Mutations at a nanobody interface with a Roadblock/LAMTOR2 domain protein

The surface covered by the nanobody lay on a Roadblock/LAMTOR2 domain-containing protein from Parapedobacter. It comprised two helical stretches and nearby loop and strand residues, mixing hydrophobic side chains with polar and charged ones. All structures and effects on binding described here were computed predictions, not measurements.

Target sequence: MKNQDDMKAFLENINELVFVVCEANGGAFTAIEGNLGLIAMGDSEESLHTAIREQVNTFFKGKFSGIVRVRTFTDTVLSITPRP

Starting nanobody (VHH) sequence: QVQLVESGGGSVQAGGSLRLSCAASGRIGSNYFMAWFRQAPGKERENVAVIKWSGGRTYYAESVKGRFTISRDNAKNTVYLQMNSLKPEDTAVYYCAAIEIPSSTKTIDDIKVYWGQGTQVTVSS

Here is the predicted structure of the unmutated complex.
Amino acid sequence: MKNQDDMKAFLENINELVFVVCEANGGAFTAIEGNLGLIAMGDSEESLHTAIREQVNTFFKGKFSGIVRVRTFTDTVLSITPRP
Amino acid sequence: QVQLVESGGGSVQAGGSLRLSCAASGRIGSNYFMAWFRQAPGKERENVAVIKWSGGRTYYAESVKGRFTISRDNAKNTVYLQMNSLKPEDTAVYYCAAIEIPSSTKTIDDIKVYWGQGTQVTVSS
């Protein structure tokens, strides 16, 4: 069956995955890769990264070659007082 | 259940350009990639370019980077391959593929692929 060989060719060209991190109340983290629909969860940065690696390896059956980019953002709020 | 019809193939001299089109019948959802593959005589089919239907993220084989551009037109349910600076090595049958990633997908084995019939591209020196 040639479908698996074609999927290998497809996968070789997918060489970057981007997970966007959302932090829930209580410090839990969810990371979502929106193109393939991959989801990973952790209660620390270390456990989140481990879960991401596990999810990628599970989906690609250990064949992923490339980079995984984990994007987070932080808000800083500045209060601006009007001047007379 | 997606049907794909490629067009735009033909013969061209080296250094020339061609634009392939792939019209899809049926709904292409946000959980799809569209792709071009090619197969030269006596060679294995290889992926040339991939585009995520939503968001437009693209991927290219190294052999075509900088020369080929994949794009989409959502309104026409159509994906394109602009091929510039063509070389005799680009001679092949080019196939359009729709790659569906169902929400229940756990591994790459769960992906569904729909193929077009192919269009011939011949580049003469």

Residues were numbered sequentially along each chain, not by an antibody scheme. In the starting model, the nanobody's framework and all three CDRs met the target helix bearing D6, M7, F10 and L11. CDR2 also reached target E16 and N35, while CDR3 lay against target F59 and K61. Each candidate carried one nanobody mutation and was compared with the running best, initially the starting design.

1. T107V was a predicted loss for binding. In CDR3, T107 had rested against target K61, whereas the valine variant had no reliable placement on the target. Valine keeps threonine's shape but replaces its hydroxyl with a methyl group, suggesting that polarity mattered here.

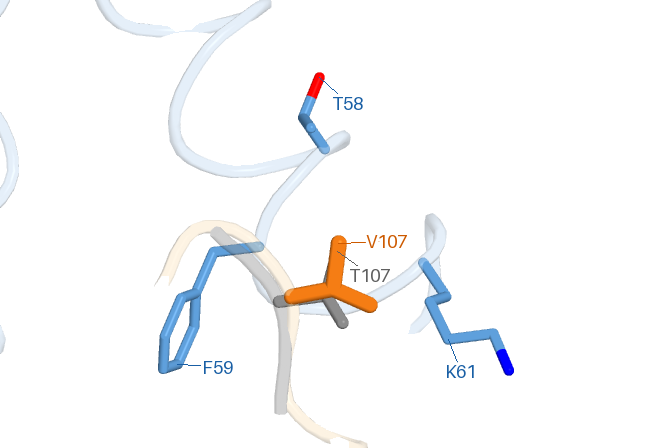
T107V near target T58, F59 and K61, with the old side chain gray, the new one orange and target residues blue. Each close-up shows one of several predicted models, with close polar atoms joined by dashes; the text counts only contacts that most of the models share.

2. Taken on its own, R57N appeared to disfavor binding in the prediction. R57, in CDR2, had formed a salt bridge with target E16. Asparagine is shorter and uncharged, and losing that pairing probably explained why the variant could not be positioned with confidence.

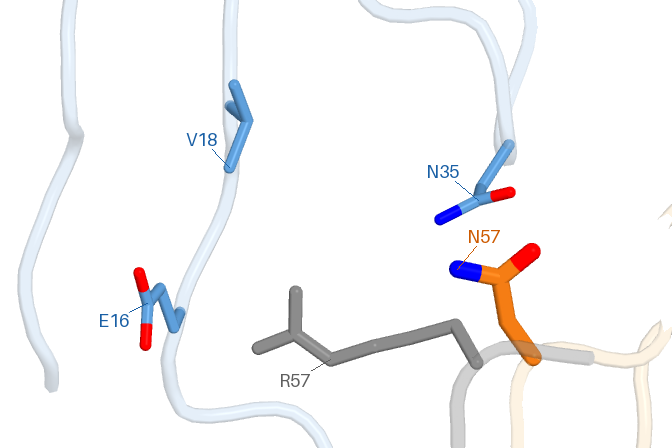
R57N near target E16, V18 and N35.

3. The T107A variant was predicted to bind much less avidly than the running best, and its binding mode was unresolved. Alanine removed both the hydroxyl and some of the bulk that threonine had presented to target K61, and either could have contributed.

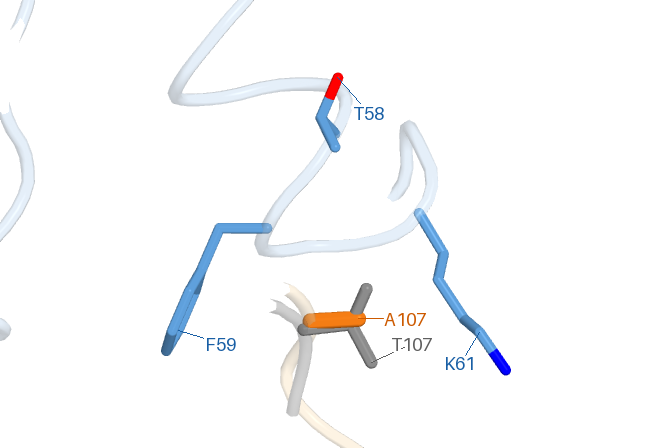
T107A near target T58, F59 and K61.

4. I108W was a large predicted loss for binding. I108, in CDR3, had nestled against target L11, F59 and K61 and made a backbone-to-backbone hydrogen bond with F59. No dependable complex emerged with tryptophan, whose fused rings may have been too broad for this space.

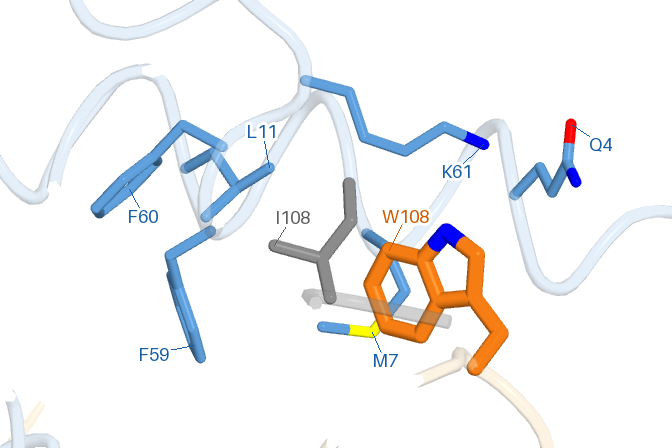
I108W overlaid on the earlier pose, with target Q4, M7, L11, F59, F60 and K61.

5. By itself, I108E appeared to disfavor modelled binding strongly, leaving no credible pose. Although target K61 offered a positive charge nearby, isoleucine had also contacted target L11 and F59. A carboxylate would probably be costly to bury against those hydrophobic residues.

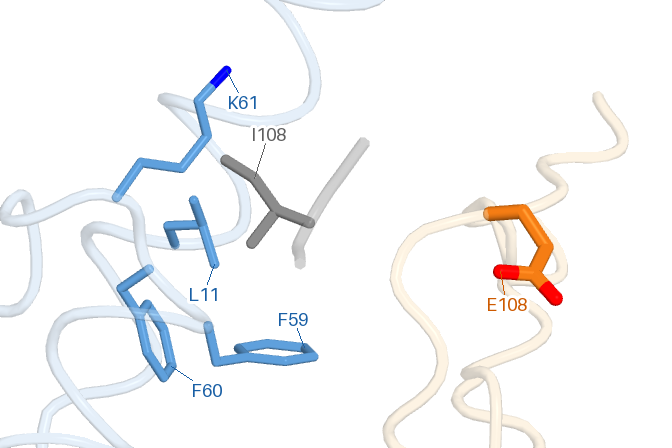
I108E overlaid on the earlier pose, with target L11, F59, F60 and K61.

6. The T107N variant was expected to bind about as well as the running best and was not adopted. Asparagine kept threonine's contact with target K61 and also touched target F59. Its tolerance, unlike that of valine or alanine, suggested a preference for a small side chain capable of hydrogen bonding, although no specific partner was identified.

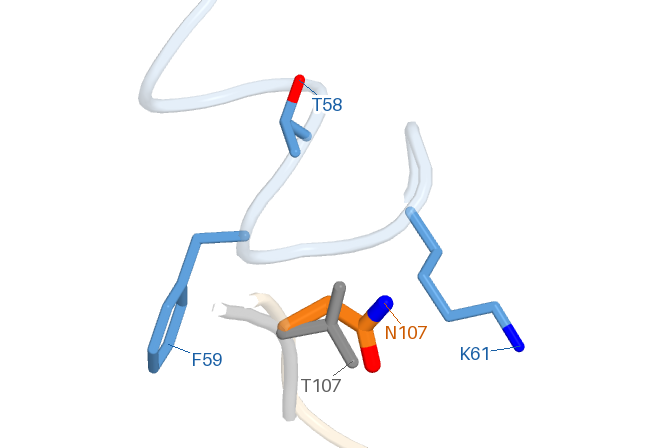
T107N near target T58, F59 and K61.

7. V113E was computed to be binding-neutral, and valine was retained. This CDR3 residue had lain against target M7; glutamate gave up that contact and brought its negative charge near target D6. Both changes looked unfavorable, so the contacts did not explain the result.

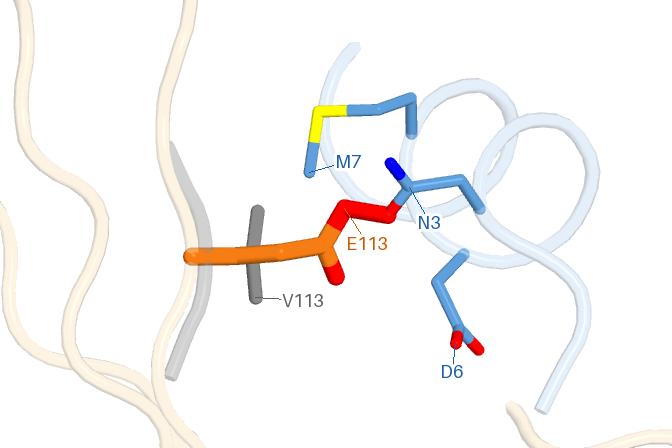
V113E near target N3, D6 and M7.

8. Considered alone, I111L appeared to favor binding in the model, and this candidate became the running best. Both isoleucine and leucine at this CDR3 position contacted target M7. Leucine branches farther from the backbone and may have fitted the methionine more comfortably, though it gained no new partner.

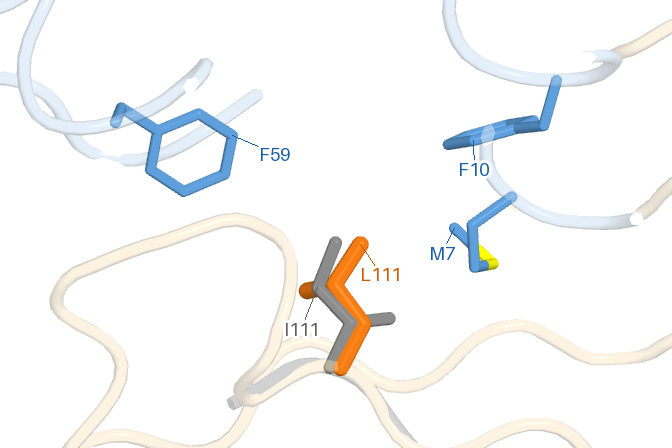
I111L near target M7, F10 and F59.

9. The I108Y variant was predicted to bind more avidly than the running best, and the mutation was carried forward with I111L. Tyrosine preserved the contacts with target L11, F59 and K61 and the backbone hydrogen bond, while also reaching target F60. Its single ring plausibly filled the site better than isoleucine, without tryptophan's breadth or glutamate's charge.

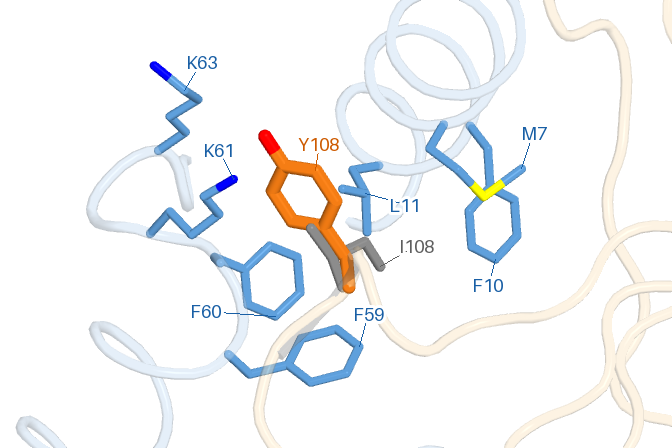
I108Y near target M7, F10, L11, F59, F60, K61 and K63.

10. V113D was a large loss for predicted binding. Valine had contacted target M7, but the aspartate variant found no convincing placement. Since glutamate had been tolerated, albeit in an earlier background, charge alone seemed an insufficient explanation. The shorter aspartate may have been less able to hold its carboxylate away from the interface.

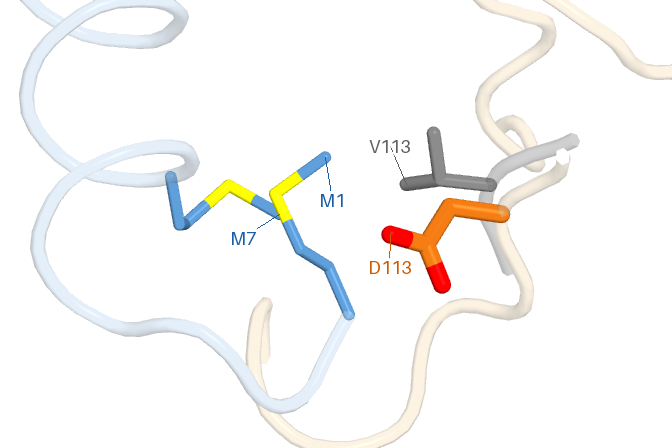
V113D near target M1 and M7.

11. On its own, V50I appeared to favor computed binding and was added to the running best. This CDR2 position stayed against target F10, where an extra methylene probably tightened the packing. Nanobody Y108 also gained a contact with target M7, so part of the benefit may have been indirect.

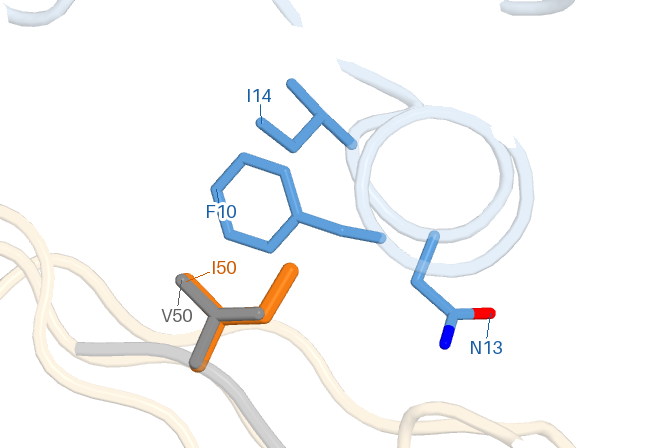
V50I near target F10, N13 and I14.

12. The Y59L variant was expected to bind far less avidly than the running best, and its pose was uncertain. Y59, in CDR2, had lain across target N13 and I14 and hydrogen-bonded to the backbone of target E16. Leucine offers neither a flat ring nor a hydroxyl, so both roles were probably compromised.

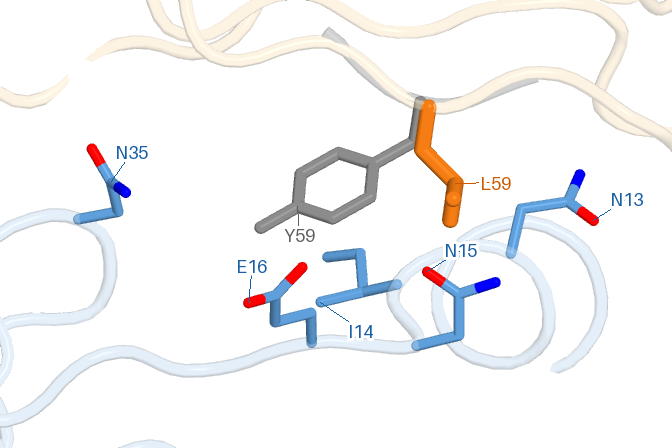
Y59L overlaid on the earlier pose, with target N13, I14, N15, E16 and N35.

13. D109N was a large predicted loss for binding. D109, in CDR3, had both packed against target K61 and formed a salt bridge with it. Asparagine is almost the same size but neutral, so the lack of a well-defined complex pointed to the importance of the charge.

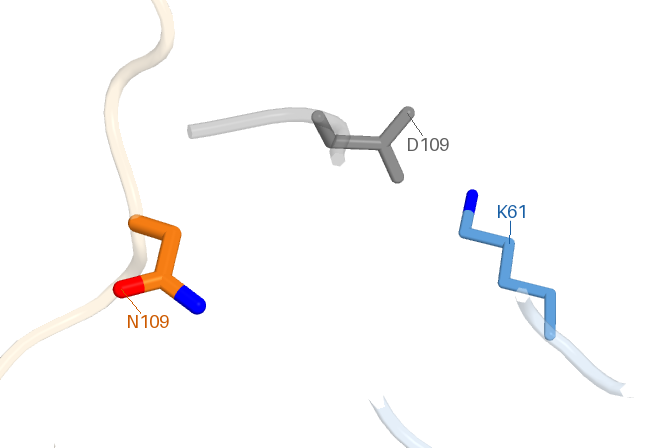
D109N overlaid on the earlier pose, with target K61.

14. Taken alone, I99L appeared to disfavor binding in the model. Leucine at this CDR3 position kept isoleucine's contact with target F10 and added one with target M7. The extra contact did not account for the decline; isoleucine's branching may simply have suited the phenylalanine or the loop better.

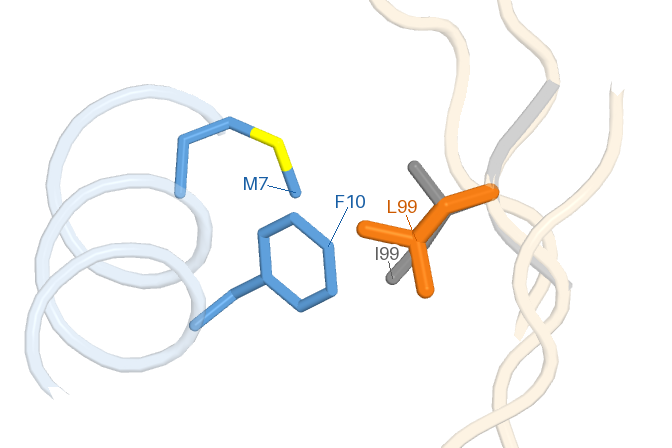
I99L near target M7 and F10.

15. The T107A variant, now built on V50I/I108Y/I111L, was predicted to bind much less avidly than the running best. Threonine by then touched target T58, F59 and K61, and alanine again left the complex poorly defined. The mutations adopted in the meantime had apparently not made this side chain dispensable.

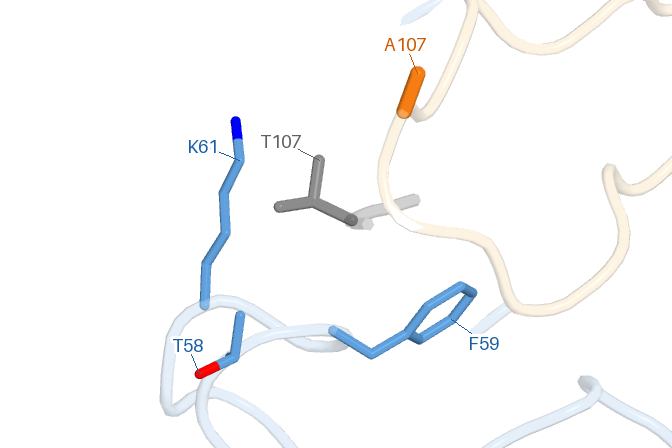
T107A overlaid on the earlier pose, with target T58, F59 and K61.

16. Y108R was a large loss for computed binding, with no trustworthy pose. Tyrosine had contacted target M7, L11, F59, F60 and K61. Arginine would bring a positive charge into these largely hydrophobic surroundings and close to the lysine. Together with I108E, this suggested that neither charge was welcome.

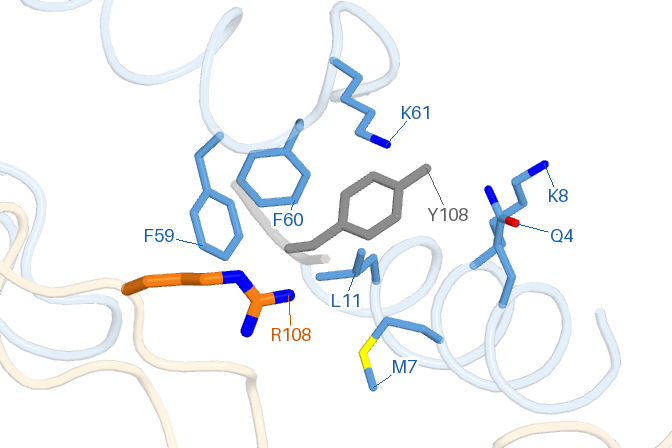
Y108R overlaid on the earlier pose, with target Q4, M7, K8, L11, F59, F60 and K61.

17. In isolation, T107I appeared to disfavor predicted binding strongly. Threonine had sat against target T58, F59 and K61, whereas the isoleucine variant could not be placed reliably. Nonpolar replacements that were smaller, similar in size and larger had now all fared worse, supporting a role for polarity.

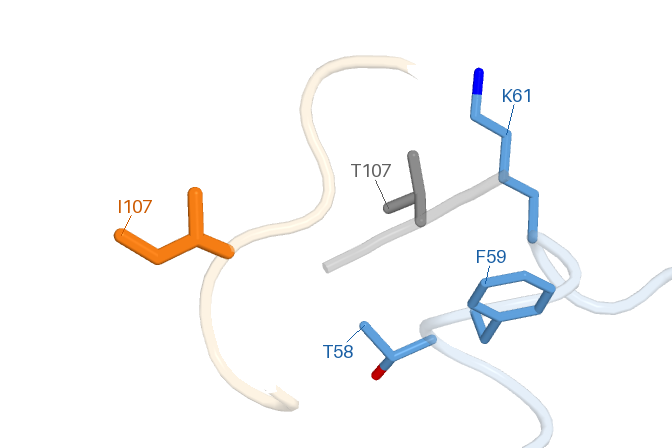
T107I overlaid on the earlier pose, with target T58, F59 and K61.

18. The A35V variant was expected to bind far less avidly than the running best. Nanobody A35, in CDR1, had touched target F10, and no clear binding mode remained with valine. Its two additional methyl groups probably crowded the phenylalanine or neighboring nanobody residues.

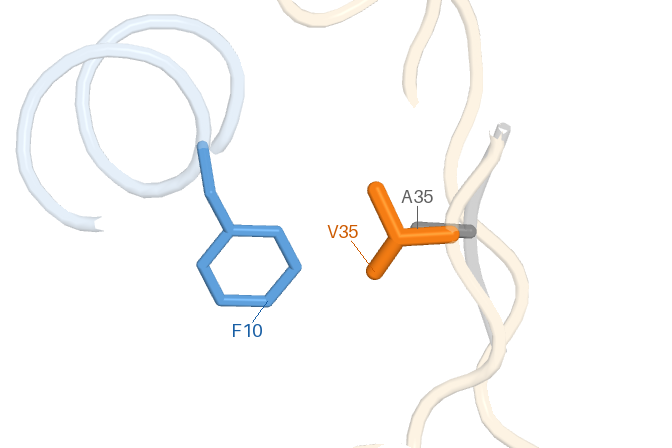
A35V overlaid on the earlier pose, with target F10.

The best design overall was V50I/I108Y/I111L. It was predicted to bind far better than the starting nanobody, although confidence in its modelled interface was only moderate.

Final nanobody sequence: QVQLVESGGGSVQAGGSLRLSCAASGRIGSNYFMAWFRQAPGKERENVAIIKWSGGRTYYAESVKGRFTISRDNAKNTVYLQMNSLKPEDTAVYYCAAIEIPSSTKTYDDLKVYWGQGTQVTVSS

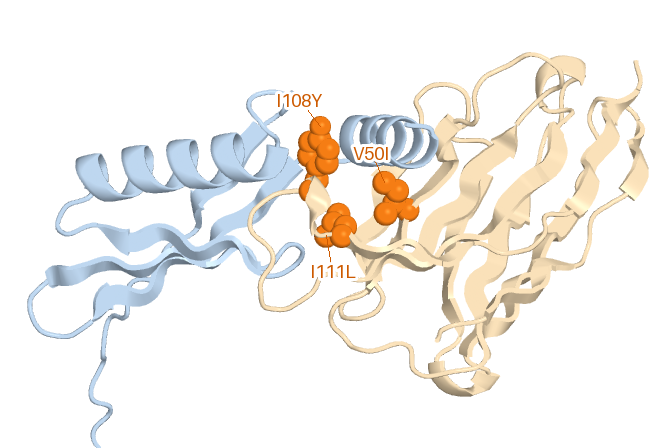
The final complex, with the target pale blue, the nanobody pale orange and the side chains that differ from the start as orange spheres.

For this target, the predictions favored closely fitted hydrophobic side chains. Target F10 was surrounded by nanobody F33, A35, F37, N47, I50 and I99, with isoleucine preferred at 50 and 99 and alanine over valine at 35. Target M7, L11, F59 and F60 were best served by tyrosine at nanobody position 108, with leucine at 111 meeting M7 and F59.

Around these hydrophobic contacts, the predictions favored keeping the nanobody's polar partners: R57 for target E16, D109 for target K61, Y59 for target N13, I14 and the E16 backbone, and threonine or asparagine at 107. They argued against neutralizing either salt bridge, replacing Y59 with leucine, and placing nonpolar residues at 107, tryptophan or a charge at 108, or aspartate at 113.